Scientist: The binder covers a patch of L-dopachrome isomerase from Pleocyemata where the target's N-terminus, several loops and a short helix near its C-terminus come together.

The target sequence is MPILQITTNVPKEKVTPDVLTTLSKMIAEMLGKSEAYCMVHVVPDQLMTFGGTTEPCAVALFCSLGKLGVEENKSYAAKLYPYLETTLGIPSGRMYMSFRDMKTSEIGYKGTTFHEILGR

The starting design, a 66-residue minibinder, is PDELFRELRRRLDEMDDLSVESIMAIKHEFKRKIEQIVAQIESEEERERVEDELYRRKPQILMSYV

Co-folded model of the target and the binder:
Amino acid sequence: MPILQITTNVPKEKVTPDVLTTLSKMIAEMLGKSEAYCMVHVVPDQLMTFGGTTEPCAVALFCSLGKLGVEENKSYAAKLYPYLETTLGIPSGRMYMSFRDMKTSEIGYKGTTFHEILGR
Amino acid sequence: PDELFRELRRRLDEMDDLSVESIMAIKHEFKRKIEQIVAQIESEEERERVEDELYRRKPQILMSYV
Repeated sequence: MPILQITTNVPKEKVTPDVLTTLSKMIAEMLGKSEAYCMVHVVPDQLMTFGGTTEPCAVALFCSLGKLGVEENKSYAAKLYPYLETTLGIPSGRMYMSFRDMKTSEIGYKGTTFHEILGR
Repeated sequence: PDELFRELRRRLDEMDDLSVESIMAIKHEFKRKIEQIVAQIESEEERERVEDELYRRKPQILMSYV
């Protein structure tokens, strides 16, 4: 179920299909999960500020069913921030990333929730 | 119980597509395996402890694949 959503004022032209597919492989690998359940969503061209200025910035959401924690999240950030700076020009000091460990009852798929799909 | 979950991980690792249908099928299969293990335990206290452990661990393992 991994989801990486990035909302940014970076122009759409900088967000190539290669960026999306690379991010998808990265989150699957770092979480040790099937890429078939991963979603990457980049929303470019947004009206945003960081620190009161409009230079390149972003806000990101990283959701997973488990595999998140104090040390795990540090490792994920250490991989994602450099990649996004190199490819999209977003300085590491101008992006917040939220990590959300989802409960299986709080995420739906195929007309049900992962609580039903995974069971007990 | 550790052998059960080693088998579950192996089965999941071998799956080509990890579809919702396949996950629900293996979930049901392993629910029956848990029932068989628990039914063989004579001590009521041990049976309850083992049952709680097995039903707690099964979804955690499944969750790690999606």

How do they meet?

Colleague: The binder's second helix and the loop before it lie against the target's Tyr37, Tyr109, Lys110 and Glu116 to Gly119. Its third helix runs past the target's Arg120 and Leu118, and its last residue reaches the target's Met1. Every structure and effect on binding here comes from computational prediction, not measurement.

Scientist: Take each round against the parent, the best design so far. Does Ser22Thr in the binder weaken binding?

Colleague: No, predicted binding looks unaffected. Neither side chain makes a lasting contact from this spot on the second helix, so the extra methyl group has nothing to engage. The parent stays.

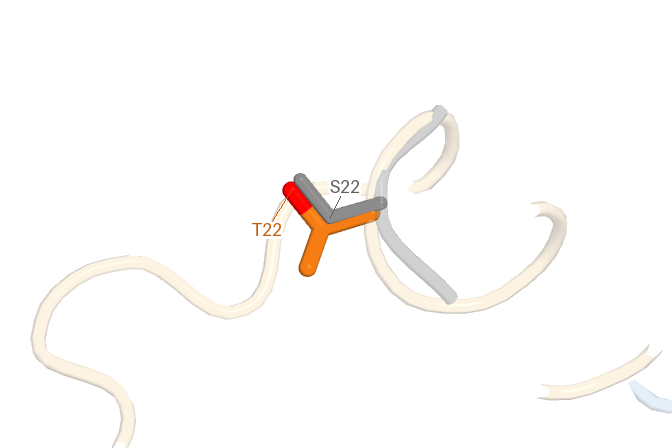
Ser22Thr, with no target residue near enough to draw; close-ups show old side chains in gray, new ones in orange and target residues in blue. Throughout, dashed lines are the polar contacts of just the one model drawn; the text follows the consensus of the predictions, so the two can differ.

Scientist: Say we put Tyr55Phe into the third helix. Gain, loss, or no real change?

Colleague: No real change is predicted, so Tyr55 remains. Both rings rest against the target's Arg120, which suggests the hydroxyl adds little.

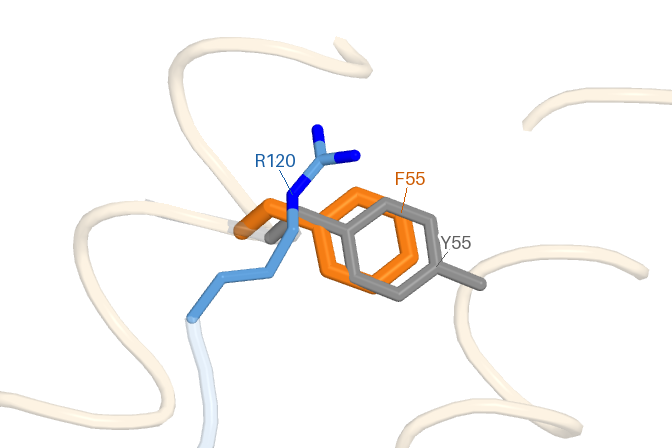
Tyr55Phe beside the target's Arg120.

Scientist: Would Lys58Ala, Ser64Gln and Tyr65Gln together mature affinity?

Colleague: No, they erode predicted affinity and are dropped. The binder's Lys58 lies against the target's Arg120 and hydrogen bonds to its backbone, while alanine does neither. Gln64 reaches the target's Lys67 and Gln65 gains a backbone hydrogen bond with its Ser34, but the binder's Lys27, Tyr55 and Leu62 each lose a contact. A loosened hold on the target's tail may outweigh the gains.

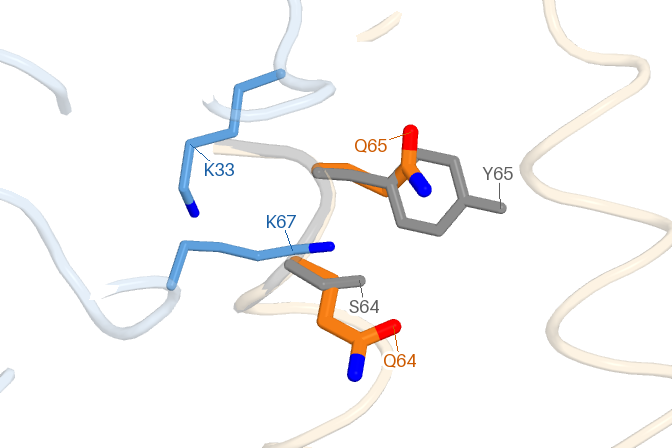
Ser64Gln and Tyr65Gln with the target's Lys33 and Lys67.

Scientist: Does a variant with Leu18Ile, Ser19Gly and Lys58Glu lose affinity?

Colleague: Yes, predicted affinity falls sharply, and no reliable bound arrangement emerges. In the parent, which stays, Leu18 hydrogen bonds through its backbone to the target's Tyr37, and Ser19 grazes that residue. Glycine could slacken this loop, and glutamate reverses a charge near the target's tail, but their effects can't be separated.

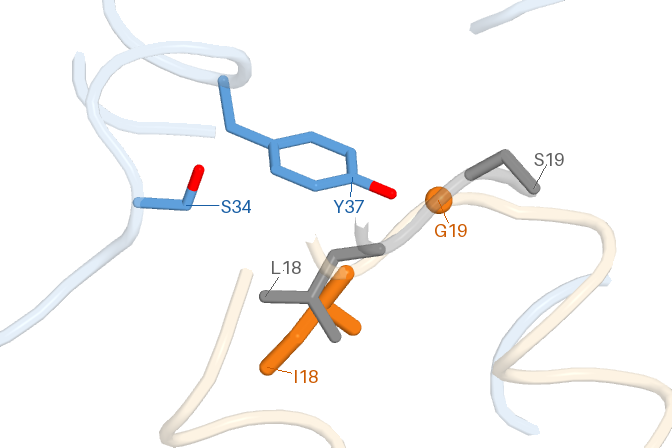
Leu18Ile and Ser19Gly with the target's Ser34 and Tyr37.

Scientist: Should the combination of Val20Tyr, Ile23Val and Tyr65Gln be avoided?

Colleague: Yes, modelled binding drops steeply, leaving no trustworthy complex, so it is discarded. The binder's Val20 nestles among the target's Tyr109, Lys110 and Ile117, and Ile23 leans on the target's Tyr37. Tyrosine may crowd the first site while valine underfills the second. The binder's Tyr65 has only glancing contacts to lose.

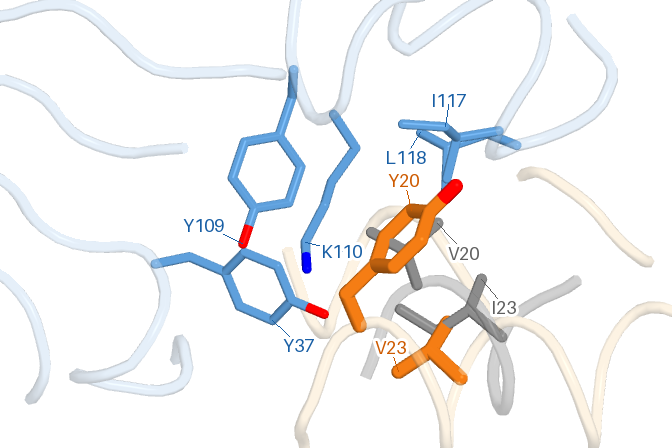
Val20Tyr and Ile23Val with the target's Tyr37, Tyr109, Lys110, Ile117 and Leu118.

Scientist: Do Leu62Gly, Met63Ala and Tyr65Trp weaken binding?

Colleague: Yes, greatly, in a prediction that cannot place the binder with confidence. The binder's Leu62 and Met63 both cover the target's Leu118, and Met63 also meets the target's Leu65. Shrinking them probably strips away hydrophobic packing, and glycine can destabilize a helix, though the tryptophan may contribute too. The parent stands.

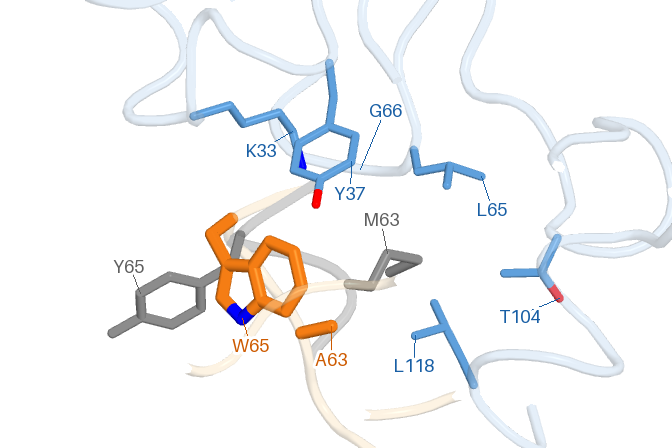
Met63Ala and Tyr65Trp with target residues including Lys33, Leu65 and Leu118.

Scientist: Suppose the second helix takes Lys27Arg and His28Asp. Which way does binding go?

Colleague: A gain is predicted, and this becomes the parent. Arg27 does what lysine does, hydrogen bonding to the backbone of the target's Glu116 and Ile117 and lying against Leu118 and Gly119. Neither residue at binder position 28 holds a steady contact. Arginine's broad guanidinium may suit backbone carbonyls better, but the unchanged contacts don't reveal which mutation helps.

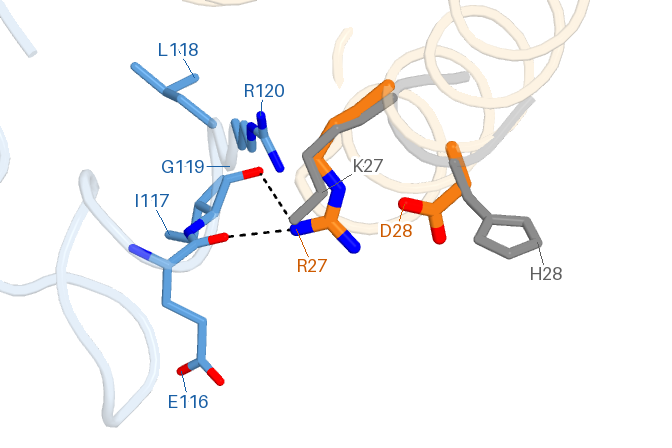
Lys27Arg and His28Asp with the target's Glu116 to Arg120.

Scientist: Would Arg27Leu with Pro59Tyr count as affinity maturation?

Colleague: No, computed affinity declines, and neither is kept. Leu27 still touches the target's Leu118, but its side chain cannot donate the hydrogen bonds that arginine does. On the third helix, position 59 trades the target's Arg120 for Thr104, and the binder's Met63 slips off the target's Leu118. Either mutation could be responsible.

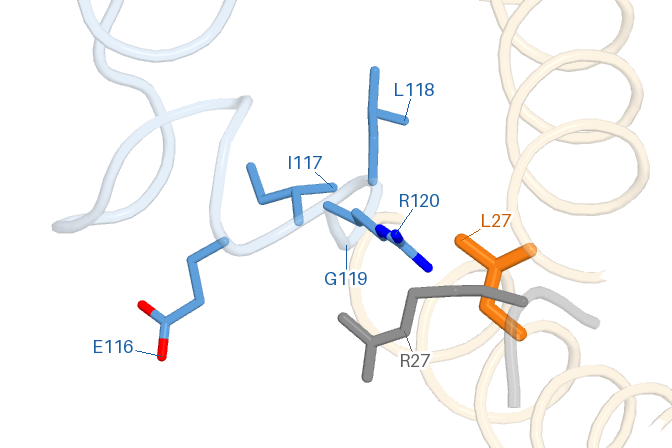
Arg27Leu with the target's Glu116 to Arg120.

Scientist: Does the variant carrying Tyr55Arg and Tyr65Phe lose affinity?

Colleague: No, predicted affinity is preserved, and the parent is unchanged. Arg55 lies against the target's Arg120 as tyrosine does; arginines can stack despite their like charges. Phe65 gains a backbone hydrogen bond with the target's Ser34, with no evident net benefit.

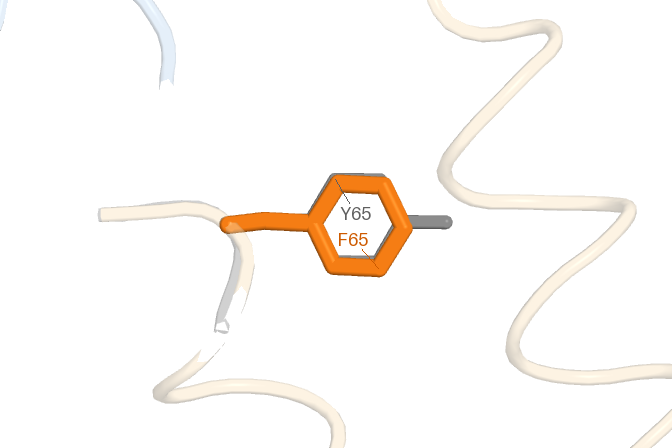
Tyr65Phe, with no target residue close enough to be drawn.

Scientist: Should Arg27Ile alone be avoided?

Colleague: Yes, predicted binding collapses, with no dependable docking left. This isolates binder position 27, and Arg27 stays. Isoleucine is shorter and branched near the backbone, and its side chain offers no hydrogen bonds to the target's Glu116 and Ile117. I infer that this site wants reach and a polar tip.

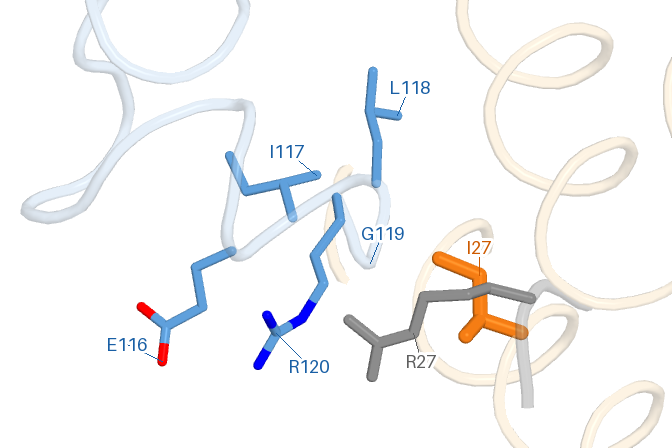
Arg27Ile with the target's Glu116 to Arg120.

Scientist: Does Tyr65Arg weaken binding?

Colleague: No, it looks neutral in the prediction and isn't adopted. The binder's Tyr65 only brushes the target's Lys33, Ser34 and Tyr37. Arg65 makes the same bond to the target's Ser34 as glutamine and phenylalanine do. That bond joins backbone to backbone, which may be why the side chain matters little.

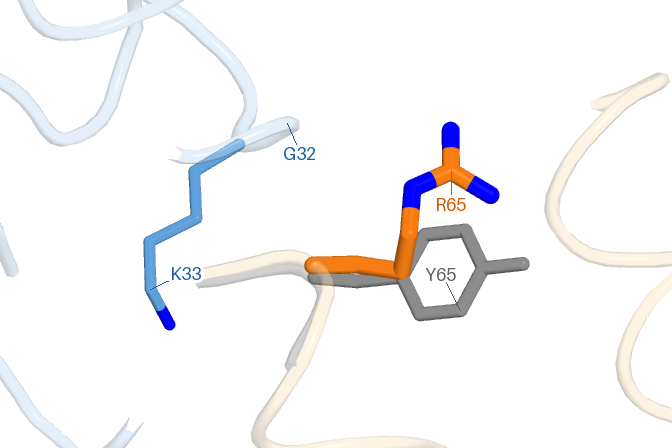
Tyr65Arg with the target's Gly32 and Lys33.

Scientist: Say we combine Ile26Leu, Lys58Arg and Pro59Ala. Gain, loss, or neither?

Colleague: A predicted gain, and all three enter the parent. Binder position 26 has no stable contact before or after. Arg58 gives up lysine's hydrogen bond to the target's Arg120 backbone and just skims Leu118 and Gly119. Ala59 keeps proline's contact with Arg120, and the binder's Asp52 now forms a salt bridge with that arginine. Replacing proline may regularize the third helix and position Asp52, but no mutation is tested alone.

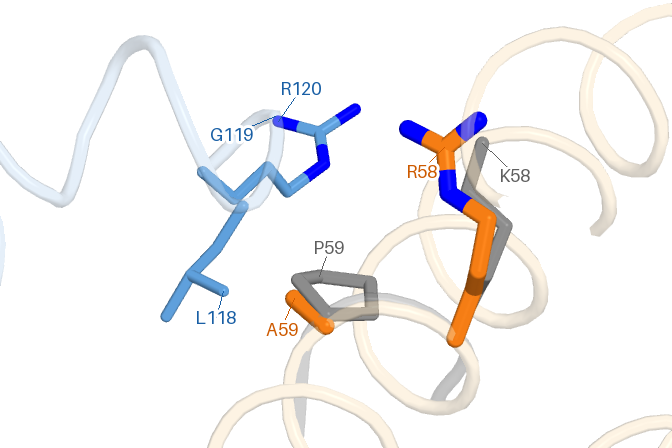
Pro59Ala and Lys58Arg with the target's Leu118, Gly119 and Arg120.

Scientist: Would Ile23Trp with Ser64Thr be an affinity-maturing change?

Colleague: No, modelled affinity erodes badly, so the parent holds. Where isoleucine now makes only light contact, Trp23 hydrogen bonds to the target's Tyr37 and presses on it and Leu118. Thr64 settles against the target's Lys67. But the binder's Met63 leaves Leu118, and its Glu21 loses a salt bridge to the target's Lys110. The bulky ring may wedge its neighbors out of place: added contacts need not mean a better fit.

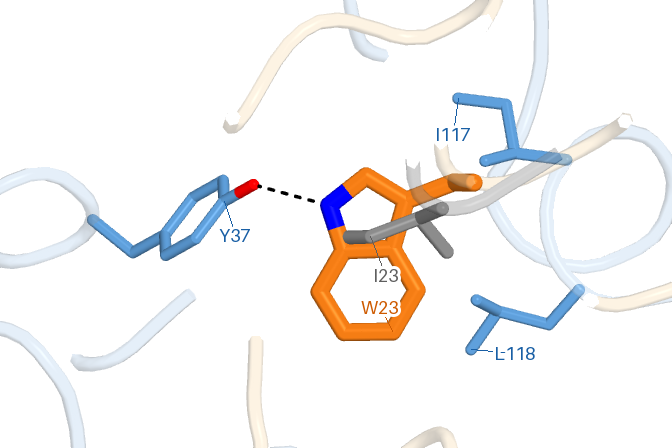
Ile23Trp with the target's Tyr37, Ile117 and Leu118.

Scientist: Does the Met24Asn variant lose affinity?

Colleague: Yes, predicted affinity is lower, and Met24 stays. From the second helix, methionine covers the target's Ile117, which the short, polar asparagine hardly reaches. The binder's Arg27 gains a hydrogen bond to the Ile117 backbone, but that apparently can't replace the hydrophobic contact.

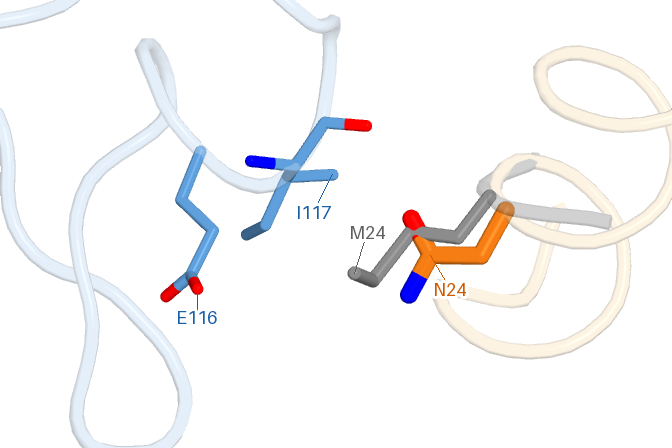
Met24Asn with the target's Glu116 and Ile117.

Scientist: Should Tyr55Asp be avoided?

Colleague: No, it boosts predicted binding and joins the parent. Asp55 stays against the target's Arg120 and adds a salt bridge, alongside the one from the binder's Asp52. Tyrosine, phenylalanine and arginine only lie against Arg120, so the negative charge is the likely advantage. The gain comes even though the binder's Arg56 moves close to that like charge, and its Glu21 and Leu62 lose contacts.

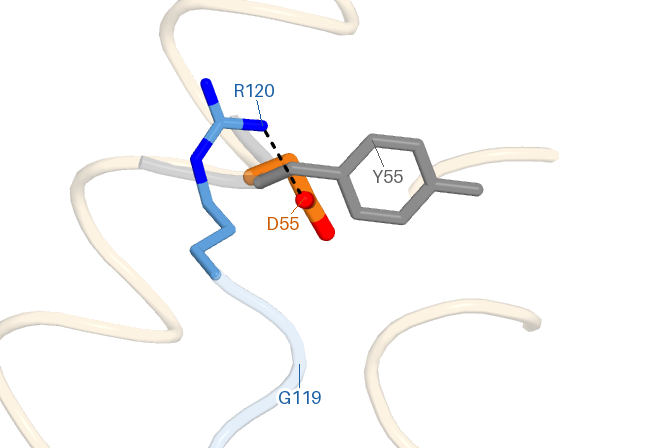
Tyr55Asp with the target's Gly119 and Arg120.

Scientist: Do Leu18Glu, Val20Leu and Asp52Glu weaken binding?

Colleague: Yes, by a wide margin in the prediction, so none is retained. Glu18 keeps its backbone bond to the target's Tyr37 and adds contacts with Ser34 and Ala36. Leu20 has the same partners as valine, and Glu52 still pairs with the target's Arg120. The binder's Ile23 loses the target's Tyr37 and its Arg27 loses Gly119, hinting at a shifted second helix, but the contacts don't explain so large a drop.

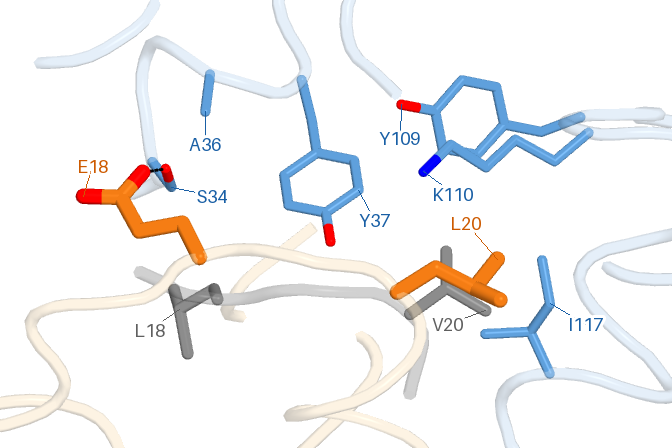
Val20Leu and Leu18Glu with target residues including Ser34, Tyr37, Tyr109 and Ile117.

Scientist: Suppose we introduce Met24Tyr, Arg27His and Arg56Glu. Gain, loss, or no real change?

Colleague: A large predicted loss, and the parent is kept. Tyr24 still covers the target's Ile117, and Glu56 removes the like charge beside its Arg120, though without forming a salt bridge. His27 bonds to the target's Ile117 backbone instead of Glu116, and the binder's Ile23 comes off Tyr37. Histidine's shorter reach and weaker charge may matter, but the three effects are entangled.

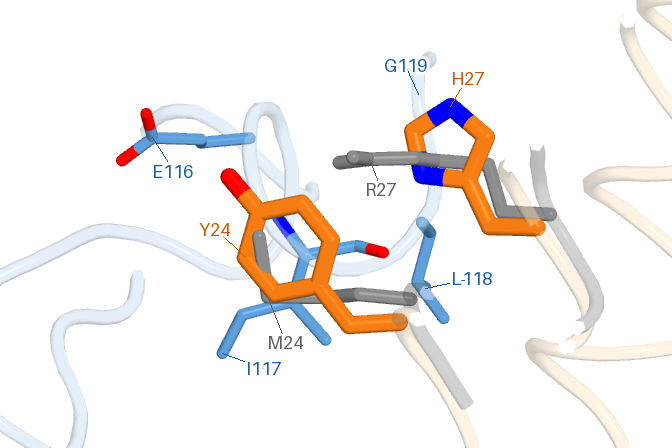
Arg27His and Met24Tyr with the target's Glu116 to Gly119.

Scientist: Would Val66Phe, at the binder's C-terminus, mature affinity?

Colleague: No, it reduces expected affinity. Like valine, Phe66 bonds backbone to backbone with the target's Met1 and sits among its Tyr37, Phe114 and Leu118. However, its backbone bond to the target's Lys33 is lost, with the binder's Ser64 gaining one instead, and the binder's Tyr65 and Ile23 lose their holds on Ser34 and Tyr37. The ring seems too large to fit without displacing its neighbors, so valine stays.

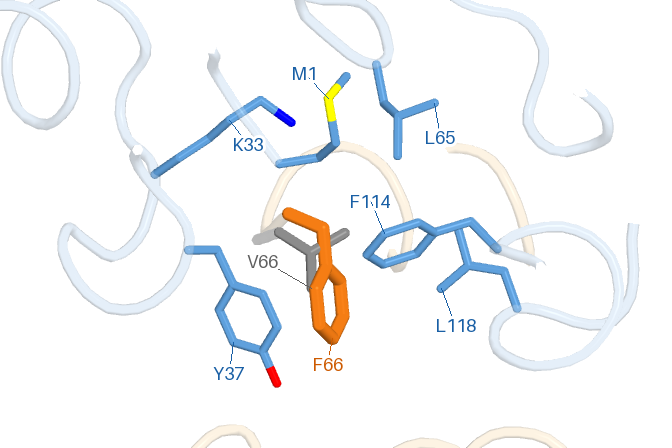
Val66Phe with target residues including Met1, Lys33, Tyr37, Phe114 and Leu118.

Scientist: Which design comes out best overall?

Colleague: The one carrying Ile26Leu, Lys27Arg, His28Asp, Tyr55Asp, Lys58Arg and Pro59Ala. It is predicted to bind far better than the start, with a confidently modelled interface.

Its sequence is PDELFRELRRRLDEMDDLSVESIMALRDEFKRKIEQIVAQIESEEERERVEDELDRRRAQILMSYV

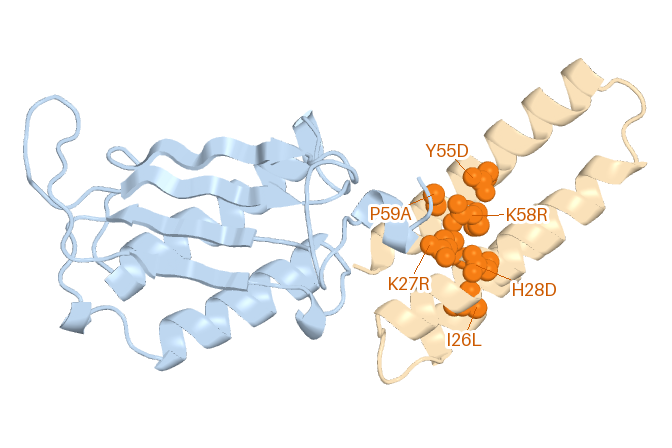
The final complex, with the target in pale blue, the binder in pale orange and the side chains that differ from the start as orange spheres.

Scientist: So what does this target want from a binder?

Colleague: The predictions favor a close hold on its C-terminal stretch. At binder position 27 they prefer a long, positive hydrogen bond donor, here arginine, facing the target's backbone around Glu116. Around the target's Arg120 they favor aspartate at binder position 55, accompanied by Asp52, with Ala59 alongside and Arg58 bonding to the target's Leu118 backbone.

They also favor moderately sized hydrophobic side chains: the binder's Met24 on the target's Ile117, and its Val66 against Tyr37, Phe114 and Leu118. The binder's Leu18, Val20, Ile23 and Met63 look worth keeping too, though they change only alongside other mutations. Binder positions 22 and 65 appear tolerant.

The predictions argue against an aliphatic residue at binder position 27, a short polar one at 24 and a bulky ring at 66. Less certainly, they disfavor large rings at 20 and 23, and cutting back the side chains at 62 and 63.